# Shaping a minibinder for a plant methyltransferase

The starting design is an 84-residue minibinder modelled against a methyltransferase from Asteraceae. Its first strand lies between target strands, pairing with their backbones on both sides. A loop extends from each end of that strand, and a helix rests against the target nearby.

Target, possibly one domain of the protein: MALVDILHMNSGSGDSSYTNNSLFTKIVMQKTAPFLKRTIKGMANKDILSDHCFMIADLGCSSGMNTLSLASNIIDIVHEVCQENNRKTPQFQVCLNDLFGNDFNNVFKLLPNFYKTLRKCKGEQIGPCFVSVVPGSFYGRLFPDESLHLIHSSYSVHWLSQVPEGLENNKQNIYIAKTSPLDVLQAYGKQFQTDFTKFLQLRYEEIVHDGRMVIVFQSRSSLDPTNDECSTLWELLIMSLLEMLKEGLVLESDINSFNLPFYFPHGDELRRIIEEDGSFSLDDIDIFEVDWDQHDMECNNRGKKTTKSIRAVTELLFSSHFGNSIIDMLFKKFEKKLADHLATKKTRHLD

Starting design: MLNIPHPLAPLRPDSDNIIVLRRFHGRARLYFDEDEILVLDLDPRMTEEDRASVLAVARRVLARIERETGRRYRLRVRIVDIDR

Backbone model:
């Protein structure tokens, strides 16, 4: 079974409140807005905004309220820039992309209110914005040649097209860990380089000349991918699985054949891949932080929000490989270990 | 693929990176030929701005390689339709 057949959010549980954290979304949009505005001003200077329709793609759009909030934010910025330049605001086509398993019906249910909000906030914007979906992997072609003006992707491109080859020596690990041999680290890095290069080459064909792509990555500040800050969550998950192995609930062969299909790059890696590819100018690269997880550290919900988040992202990977029967126990053990870890971390911060 | 606020670095994200990319009017390619000359191929459709950006990259790459190997290399620039 290919990863594209497995990967999607568990959006039907009603517990999608994890994906509806309006405070986090607001902070991220505030931190990214200056970059979006500079980008769109640069497009105005190249006369790209004079086209009849401004074509926007959001790659890895998911299925929650945040999906349309981003589109609204981009539309607002384009409108603002057009007014500052005494130009008519174009029509918009917003193309929402995710894998075939994504709950796009949930997105459709949100559209009436999205259109109402656009009309209310933008006056004569009613009817000039059209929303469509384009399901499929962004490691393949998604759009016609030179059809898009702006491509956005947020917290998506760290997903690999496949589990890396050459992980047979990553015993009792599910990701990069301190005990992983060097060839495991190299396999993950190589897979990401291949995937991101392909991603760039595919988007190059689909975006117009001087078109822009804005990508937000979950990344690392350390050149060492085994640094504690990069690896702690996955190490707590494997510790949970190893306890279950000791209890006879999972097989060692199943643990040793399971590896998570993502990679968190360093900014230097992103720069090198982009520059070696030669399809795009890297106009901005910057680091920001969102301190949204402090509440989990300080209250009786020790690690519950984070556990729900990790489960929502990874549950289908675990259940596809280990079966459904162990999932509740796995995340119960993970939550306990996470709570213990957060207690230790809180003590250090107070010193 | 996932619109999850910070779930995979959630205990303490080390960083989030934002990058902004602009599509060139054509492609560039940088490689060593059989004579160990570093060749920069530039698409004829590239603007002056595109070419300046790619040349700056080529010079940084050359400097890094010379530092790492201790050797000097030549850089040759060509105008070539890479898609052919």
């Amino acid at each position: 079974m290919a990863l594209v057949d497995i990967l999607h959010m568990n959006s039907g549980s009603g517990d999608s409140s994890y994906t509806n954290n309006s405070l986090f979304t607001k902070i991220v949009m505030q931190k990214t807005a200056p970059f979006l505005k500079r980008t769109i001003k640069g497009m105005a200077n190249k006369d790209i905004l004079s086209d009849h329709c401004f074509m926007i793609a959001d790659l890895g759009c998911s299925s929650g309220m945040n999906t349309l909030s981003l589109a609204s934010n981009i539309i607002d910025i384009v409108h603002e820039v057009c007014q500052e330049n005494n130009r008519k605001t174009p029509q918009f086509q917003v193309c929402l992309n995710d894998l075939f398993g994504n709950d796009f019906n949930n997105v459709f249910k949100l559209l009436p209110n999205f259109y109402k909000t656009l009309r209310k906030c933008k006056g004569e914007q009613i009817g000039p914005c059209f929303v469509s979906v384009v399901p499929g992997s962004f490691y393949g072609r998604l759009f016609p040649d030179e059809s898009l003006h702006l491509i956005h992707s947020s917290y998506s491109v760290h997903w690999l097209s496949q589990v890396p080859e050459g992980l047979e020596n990553n015993k009792q690990n599910i990701y990069i860990a301190k005990t992983s041999p060097l060839d495991v680290l190299q396999a993950y890095g190589k897979q990401f380089q291949t995937d991101f290069t392909k991603f760039l080459q595919l988007r190059y064909e689909e975006i117009v000349h001087d078109g822009r792509m804005v990508i937000v990555f979950q990344s690392r500040s350390s050149l060492d991918p085994t640094n504690d800050e990069c690896s702690t969550l996955w190490e707590l998950l494997i510790m949970s699985l190893l306890e279950m192995l000791k209890e006879g609930l999972v097989l060692e062969s199943d643990i040793n054949s399971f590896n998570l299909p993502f990679y968190f790059p360093h900014g230097d890696e992103l720069r090198r891949i982009i520059e070696e590819d030669g399809s795009f100018s890297l106009d901005d690269i910057d680091i920001f932080e969102v301190d949204w997880d402090q509440h989990d550290m300080e209250c009786n919900n020790r690690g519950k929000k984070t556990t729900k988040s990790i489960r929502a992202v990874t549950e289908l990977l675990f259940s596809s490989h280990f079966g459904n029967s162990i999932i509740d126990m796995l995340f119960k053990k993970f939550e306990k270990k996470l709570a213990d870890h957060l207690a230790t971390k809180k003590t250090r911060h107070l010193d | 693929m996932l619109n999850i606020p910070h779930p995979l670095a959630p205990l303490r994200p080390d960083s989030d990176n934002i990058i902004v990319l602009r599509r060139f009017h054509g492609r560039a390619r940088l490689y060593f030929d059989e004579d160990e000359i570093l060749v920069l191929d530039l698409d004829p459709r590239m603007t002056e701005e595109d070419r300046a950006s790619v040349l700056a990259v080529a010079r940084r790459v050359l400097a890094r390689i010379e530092r790492e190997t201790g050797r000097r290399y030549r850089l040759r620039v060509r105008i070539v339709d890479i898609d052919r």

All structures are computed, and every binding change reflects a model's rating of the variant's interface, not a measurement. Each variant makes replacements in the working design, the best binder so far.

## The first strand and its flanking loops

Problem: Binder loop residue R27 touches target Y204 and forms a salt bridge with target E205. What does R27I do?

Solution: It is predicted to be harmless, but offers no gain and is not kept. Isoleucine still touches target Y204, and a new salt bridge from binder R84 to target D277 may offset the lost one.

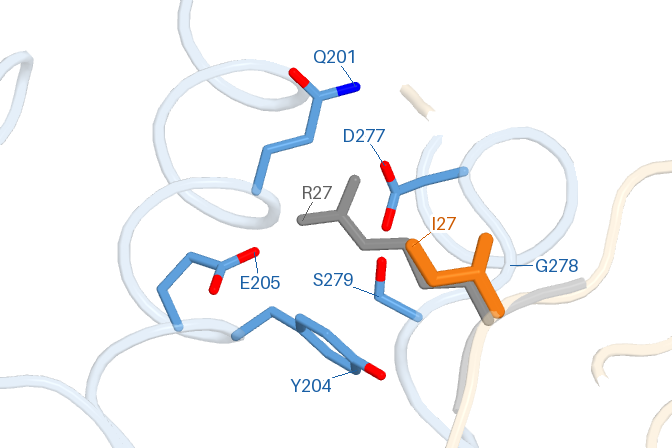
R27I near target Y204 and E205, with the old side chain gray, the new one orange and target residues blue. Here and below, any dashes link polar atoms that lie close in one sampled model; the text counts only contacts that most of the models share.

Problem: Binder N3 touches target S62, L8 rests against target W234, F262 and F264, and strand residue R22 pairs with target D210. How do N3S, L8D and R22N fare together?

Solution: The variant ranks far lower and cannot be placed reliably. Putting a charge among aromatic rings and removing a salt bridge are both plausible causes.

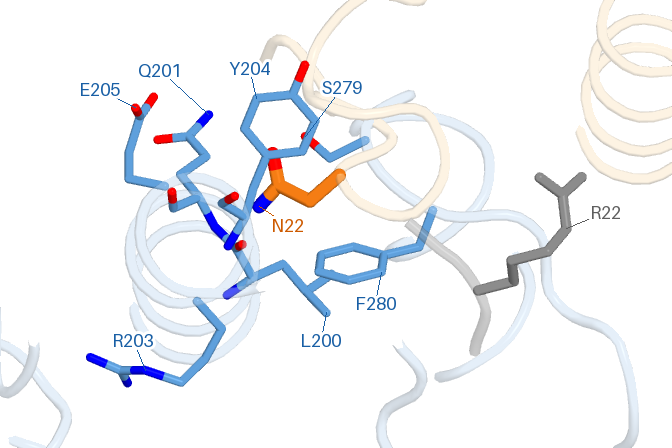
R22N, overlaid on the earlier pose, with target Y204, E205 and F280.

Problem: Binder L11 contacts target L233, L338 and L342, I18 nestles among target F35, V214, V216 and F288, and R22 pairs with target D210. What follows from L11A, I18Y and R22A?

Solution: Predicted affinity is far lower, with no dependable pose. The alanines probably give up useful contacts, while tyrosine may crowd a largely nonpolar site.

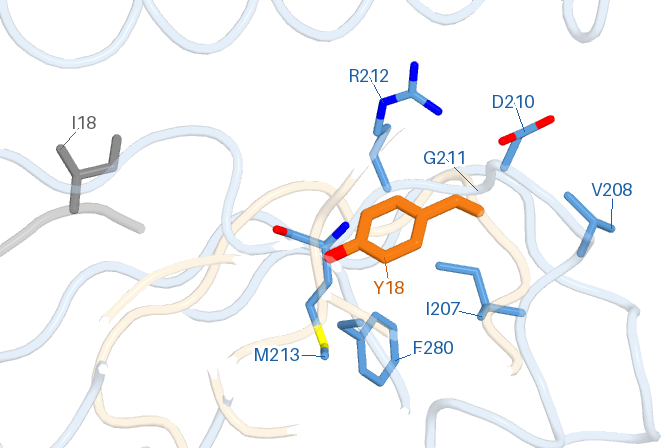
I18Y, overlaid on the earlier pose, with target I207, M213 and F280.

Problem: Binder L2 touches target W159, S15 hydrogen-bonds to target S219, and I18 occupies the site by target F35. Where does a variant with L2S, S15R and I18Q rank?

Solution: Far lower, and its placement is uncertain. A polar amide in the nonpolar site is a likely cause, though no replacement is tested alone.

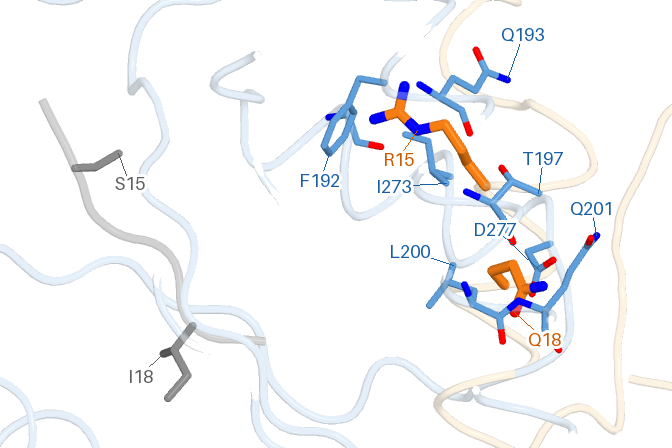
I18Q and S15R, overlaid on the earlier pose, with target L200, Q201 and I273.

Problem: Binder loop residue R12 forms a salt bridge with target E229. What is expected of R12Q?

Solution: It is expected to hurt, so the starting design remains the working design. Glutamine lies against target Q218, C230 and F264 instead, which apparently does not repay the lost charge pair.

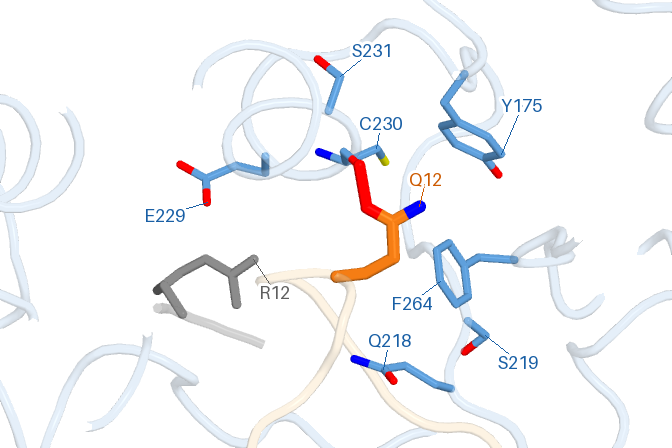
R12Q near target Q218, E229 and F264, with the old binder overlaid on the new pose.

Problem: Binder D16 opens the first strand, hydrogen-bonding to target Y155 and pairing with the backbone of target F288. How does D16S compare?

Solution: It ranks higher, and D16S enters the working design. Serine preserves these contacts, while binder D14 gains a backbone bond to target V290 and binder S15 a hydrogen bond to target E229. A small neutral group may satisfy the tyrosine without the cost of partly burying a charge.

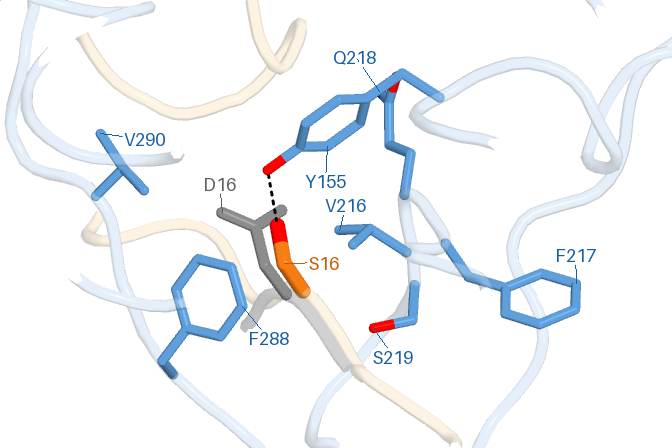
D16S beside target Y155 and F288.

## The helix, the leading loop and the strand's middle

Problem: Binder loop residues P7 and A9 have no consistent target partner, while helix residue R60 pairs with target E275 near target R271. What do P7K, A9S and R60K do?

Solution: Together they are predicted to be harmful. Lysine keeps the salt bridge, and binder R27 loses a hydrogen bond to target Q201. The contacts explain little here, although losing proline might loosen the loop.

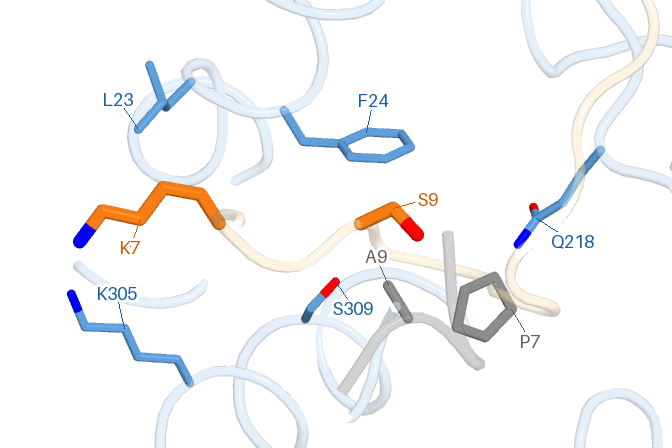
A9S and P7K with target L23, F24 and K305, the old binder overlaid on the new pose.

Problem: Binder V20, in mid-strand, sits against target F35, T39 and D284. What happens with V20E?

Solution: Predicted affinity is lower. Glutamate gains a salt bridge to target R212 and a hydrogen bond to target T39, but lies near the target's acidic D283 and D284, and the pose shifts. Repulsion and the loss of a good strand-forming residue probably outweigh the new bonds.

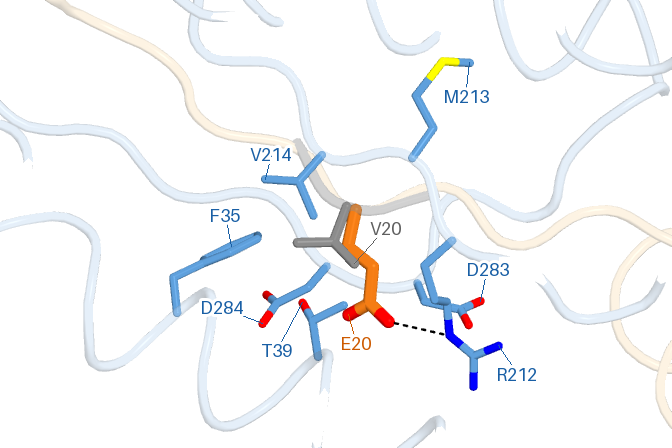
V20E among target T39, R212, D283 and D284.

Problem: Binder D14 bonds to the backbone of target V290, I18 fills the site by target F35, and helix residue E49 pairs with target K46. How do D14N, I18F and E49Q fare?

Solution: The variant ranks far lower. Asparagine keeps the backbone bond, phenylalanine reaches target L36, the salt bridge disappears and the binder shifts. The ring may be too bulky, but the lost charge pair could also matter.

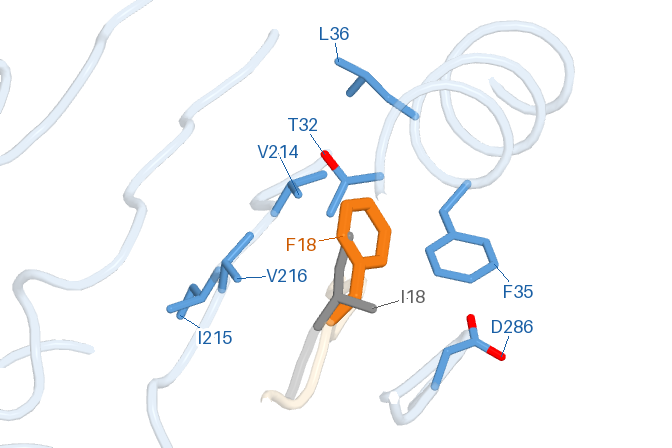
I18F among target F35, L36, V214 and V216.

Problem: Binder loop residue P10 only grazes target K345. What does P10N change?

Solution: The ranking is essentially unchanged, so proline stays. Asparagine merely brushes target H349, suggesting that this position contributes little.

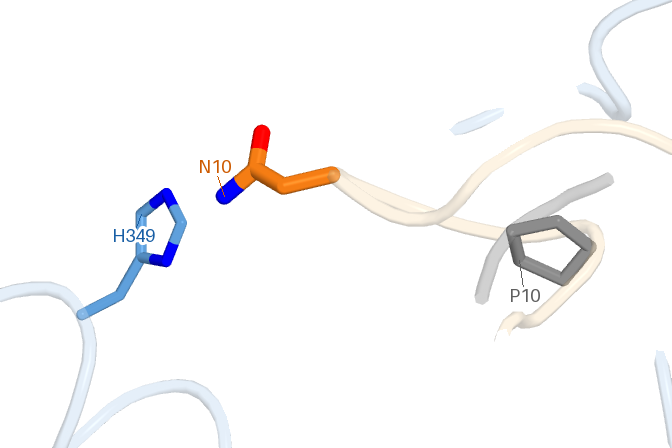
P10N near target H349, with the old binder overlaid on the new pose.

## Where the strands and helix meet the target

Problem: Binder N17 hydrogen-bonds to target S219, L21 sits among target M213, I274, F280 and L282, and helix residue V57 touches target E275. What do N17T, L21I and V57Q bring?

Solution: They are predicted to be helpful, and all join the working design. Threonine keeps the bonds to target S219, isoleucine keeps leucine's neighbours, and glutamine adds hydrogen bonds to the backbone of target F280 and L282. Those bonds could explain the gain, as could the preference of beta-branched residues for strands.

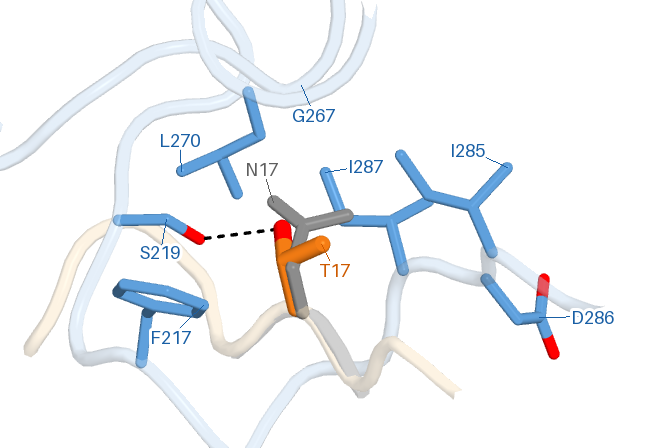
N17T near target S219, L270 and I285.

Problem: Binder A28, in the second strand, lies against target G278, backbone bonded to backbone. What is expected of A28H?

Solution: It is expected to hurt greatly. Histidine still bonds to target G278, but the backbone pairing is gone and the pose shifts, separating binder I21 from target I274. There seems to be too little room for a ring.

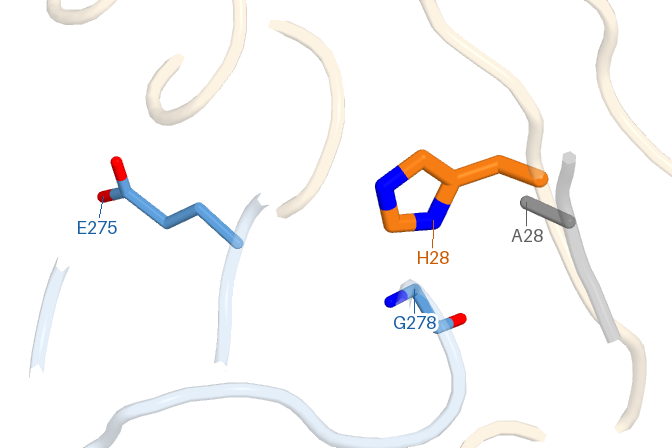
A28H beside target E275 and G278.

Problem: Binder I18 contacts target V214 and V216, I19 contacts target I215 and F217 on the strand's other face, and R27 pairs with target E205. Where do I18Q, I19L and R27F lead?

Solution: Predicted affinity is far lower. Glutamine loses touch with both valines, leucine retains nonpolar neighbours, and phenylalanine only skims target Y204. Since R27I is predicted to be harmless without the same salt bridge, I18Q is the leading suspect, though it is not isolated.

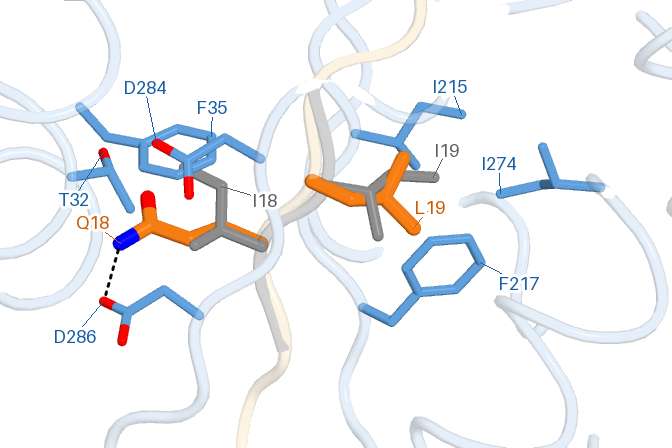
I18Q and I19L with target F35, I215, F217 and D286.

Problem: Binder S16 hydrogen-bonds to target Y155, R27 pairs with target E205, and helix residue R64 sits against the similarly charged target R272. How do S16Y, R27K and R64H compare?

Solution: The variant ranks about level and is not kept. Tyrosine trades the hydrogen bond for contact with target Q218 and V290, lysine keeps the salt bridge, and histidine likely eases repulsion. Gains and losses may cancel.

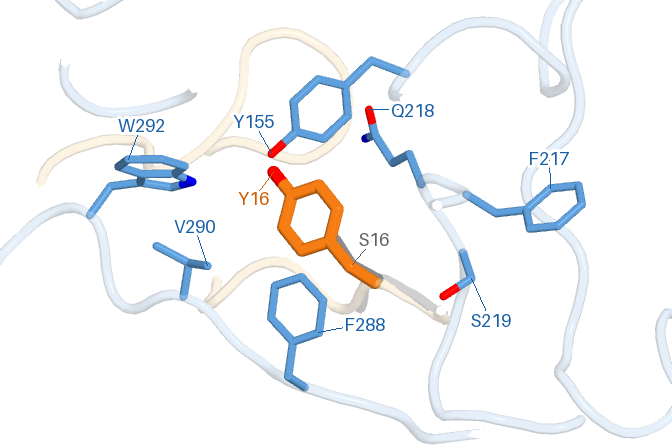
S16Y among target Y155, Q218, F288 and V290.

Problem: Binder I19 touches target I215, F217, L282 and I285, loop residue F24 lies along target G278 to S281, and R64 faces target R272. What follows from I19V, F24L and R64Y?

Solution: The variant ranks higher and becomes the working design. Valine and leucine keep their backbone bonds with somewhat less side-chain contact, while tyrosine meets target R272 without a like charge. Reduced repulsion or an easier fit may be responsible, but the variant cannot separate them.

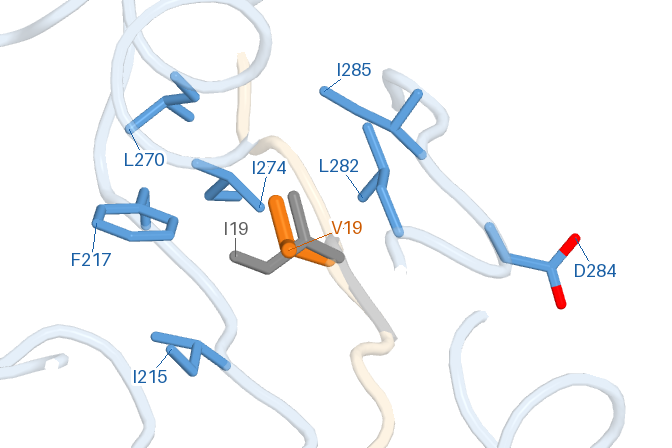
I19V near target I215, F217 and I285.

## The leading loop

Problem: Binder P5 has no regular partner, H6 grazes target Y155, H158 and V313, and S15 bonds through its backbone to target S219. What do P5A, H6E and S15R do?

Solution: They are predicted to be harmless and are not kept. Alanine and glutamate make no lasting contact, while arginine adds salt bridges to target E229 and E289, perhaps too exposed to count for much. This tolerance suggests that S15R is not the main fault in its earlier combination with L2S and I18Q.

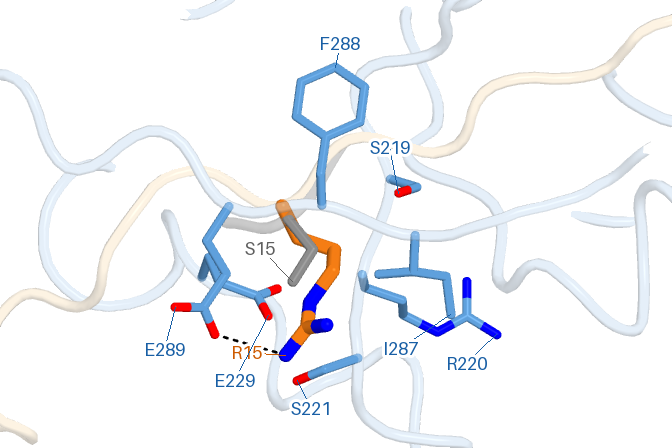
S15R near target S219, E229 and E289.

## The whole interface

The best design carries D16S, N17T, I19V, L21I, F24L, V57Q and R64Y. It ranks far higher than the start, and its interface is predicted with confidence.

Final design: MLNIPHPLAPLRPDSSTIVVIRRLHGRARLYFDEDEILVLDLDPRMTEEDRASVLAQARRVLAYIERETGRRYRLRVRIVDIDR

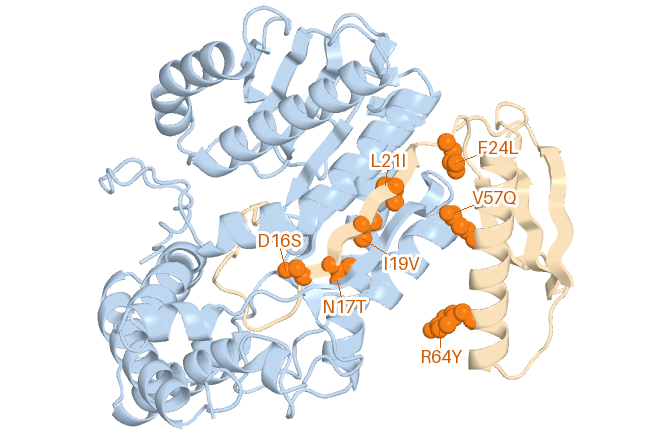
The final complex, with the target pale blue, the binder pale orange and side chains that differ from the start as orange spheres.

The predictions favor a binder built around strand positions 16 to 23, paired with target backbone on both sides. Its middle suits branched nonpolar side chains of modest size: I18, V19, V20 and I21. Its start suits the neutral hydroxyls of S16 and T17, which bond to target Y155 and S219. At its end, binder R22 and R23 pair with target D210 and E146, though neither is tested alone.

Beyond the strand, the predictions favor a small residue at binder position 28 and arginine over glutamine at 12, although that arginine has no consistent contact in the final model. On the helix, the preferred combinations include a hydrogen-bonding glutamine at 57 and an uncharged tyrosine at 64.

They argue against an acid at binder position 20, a ring at 28, and aromatic or polar residues at 18, where every replacement comes with other changes but always in a variant that ranks far lower. Extra salt bridges do not reliably raise predicted affinity; preserving the backbone pairing and the nonpolar fit around it appears to matter more.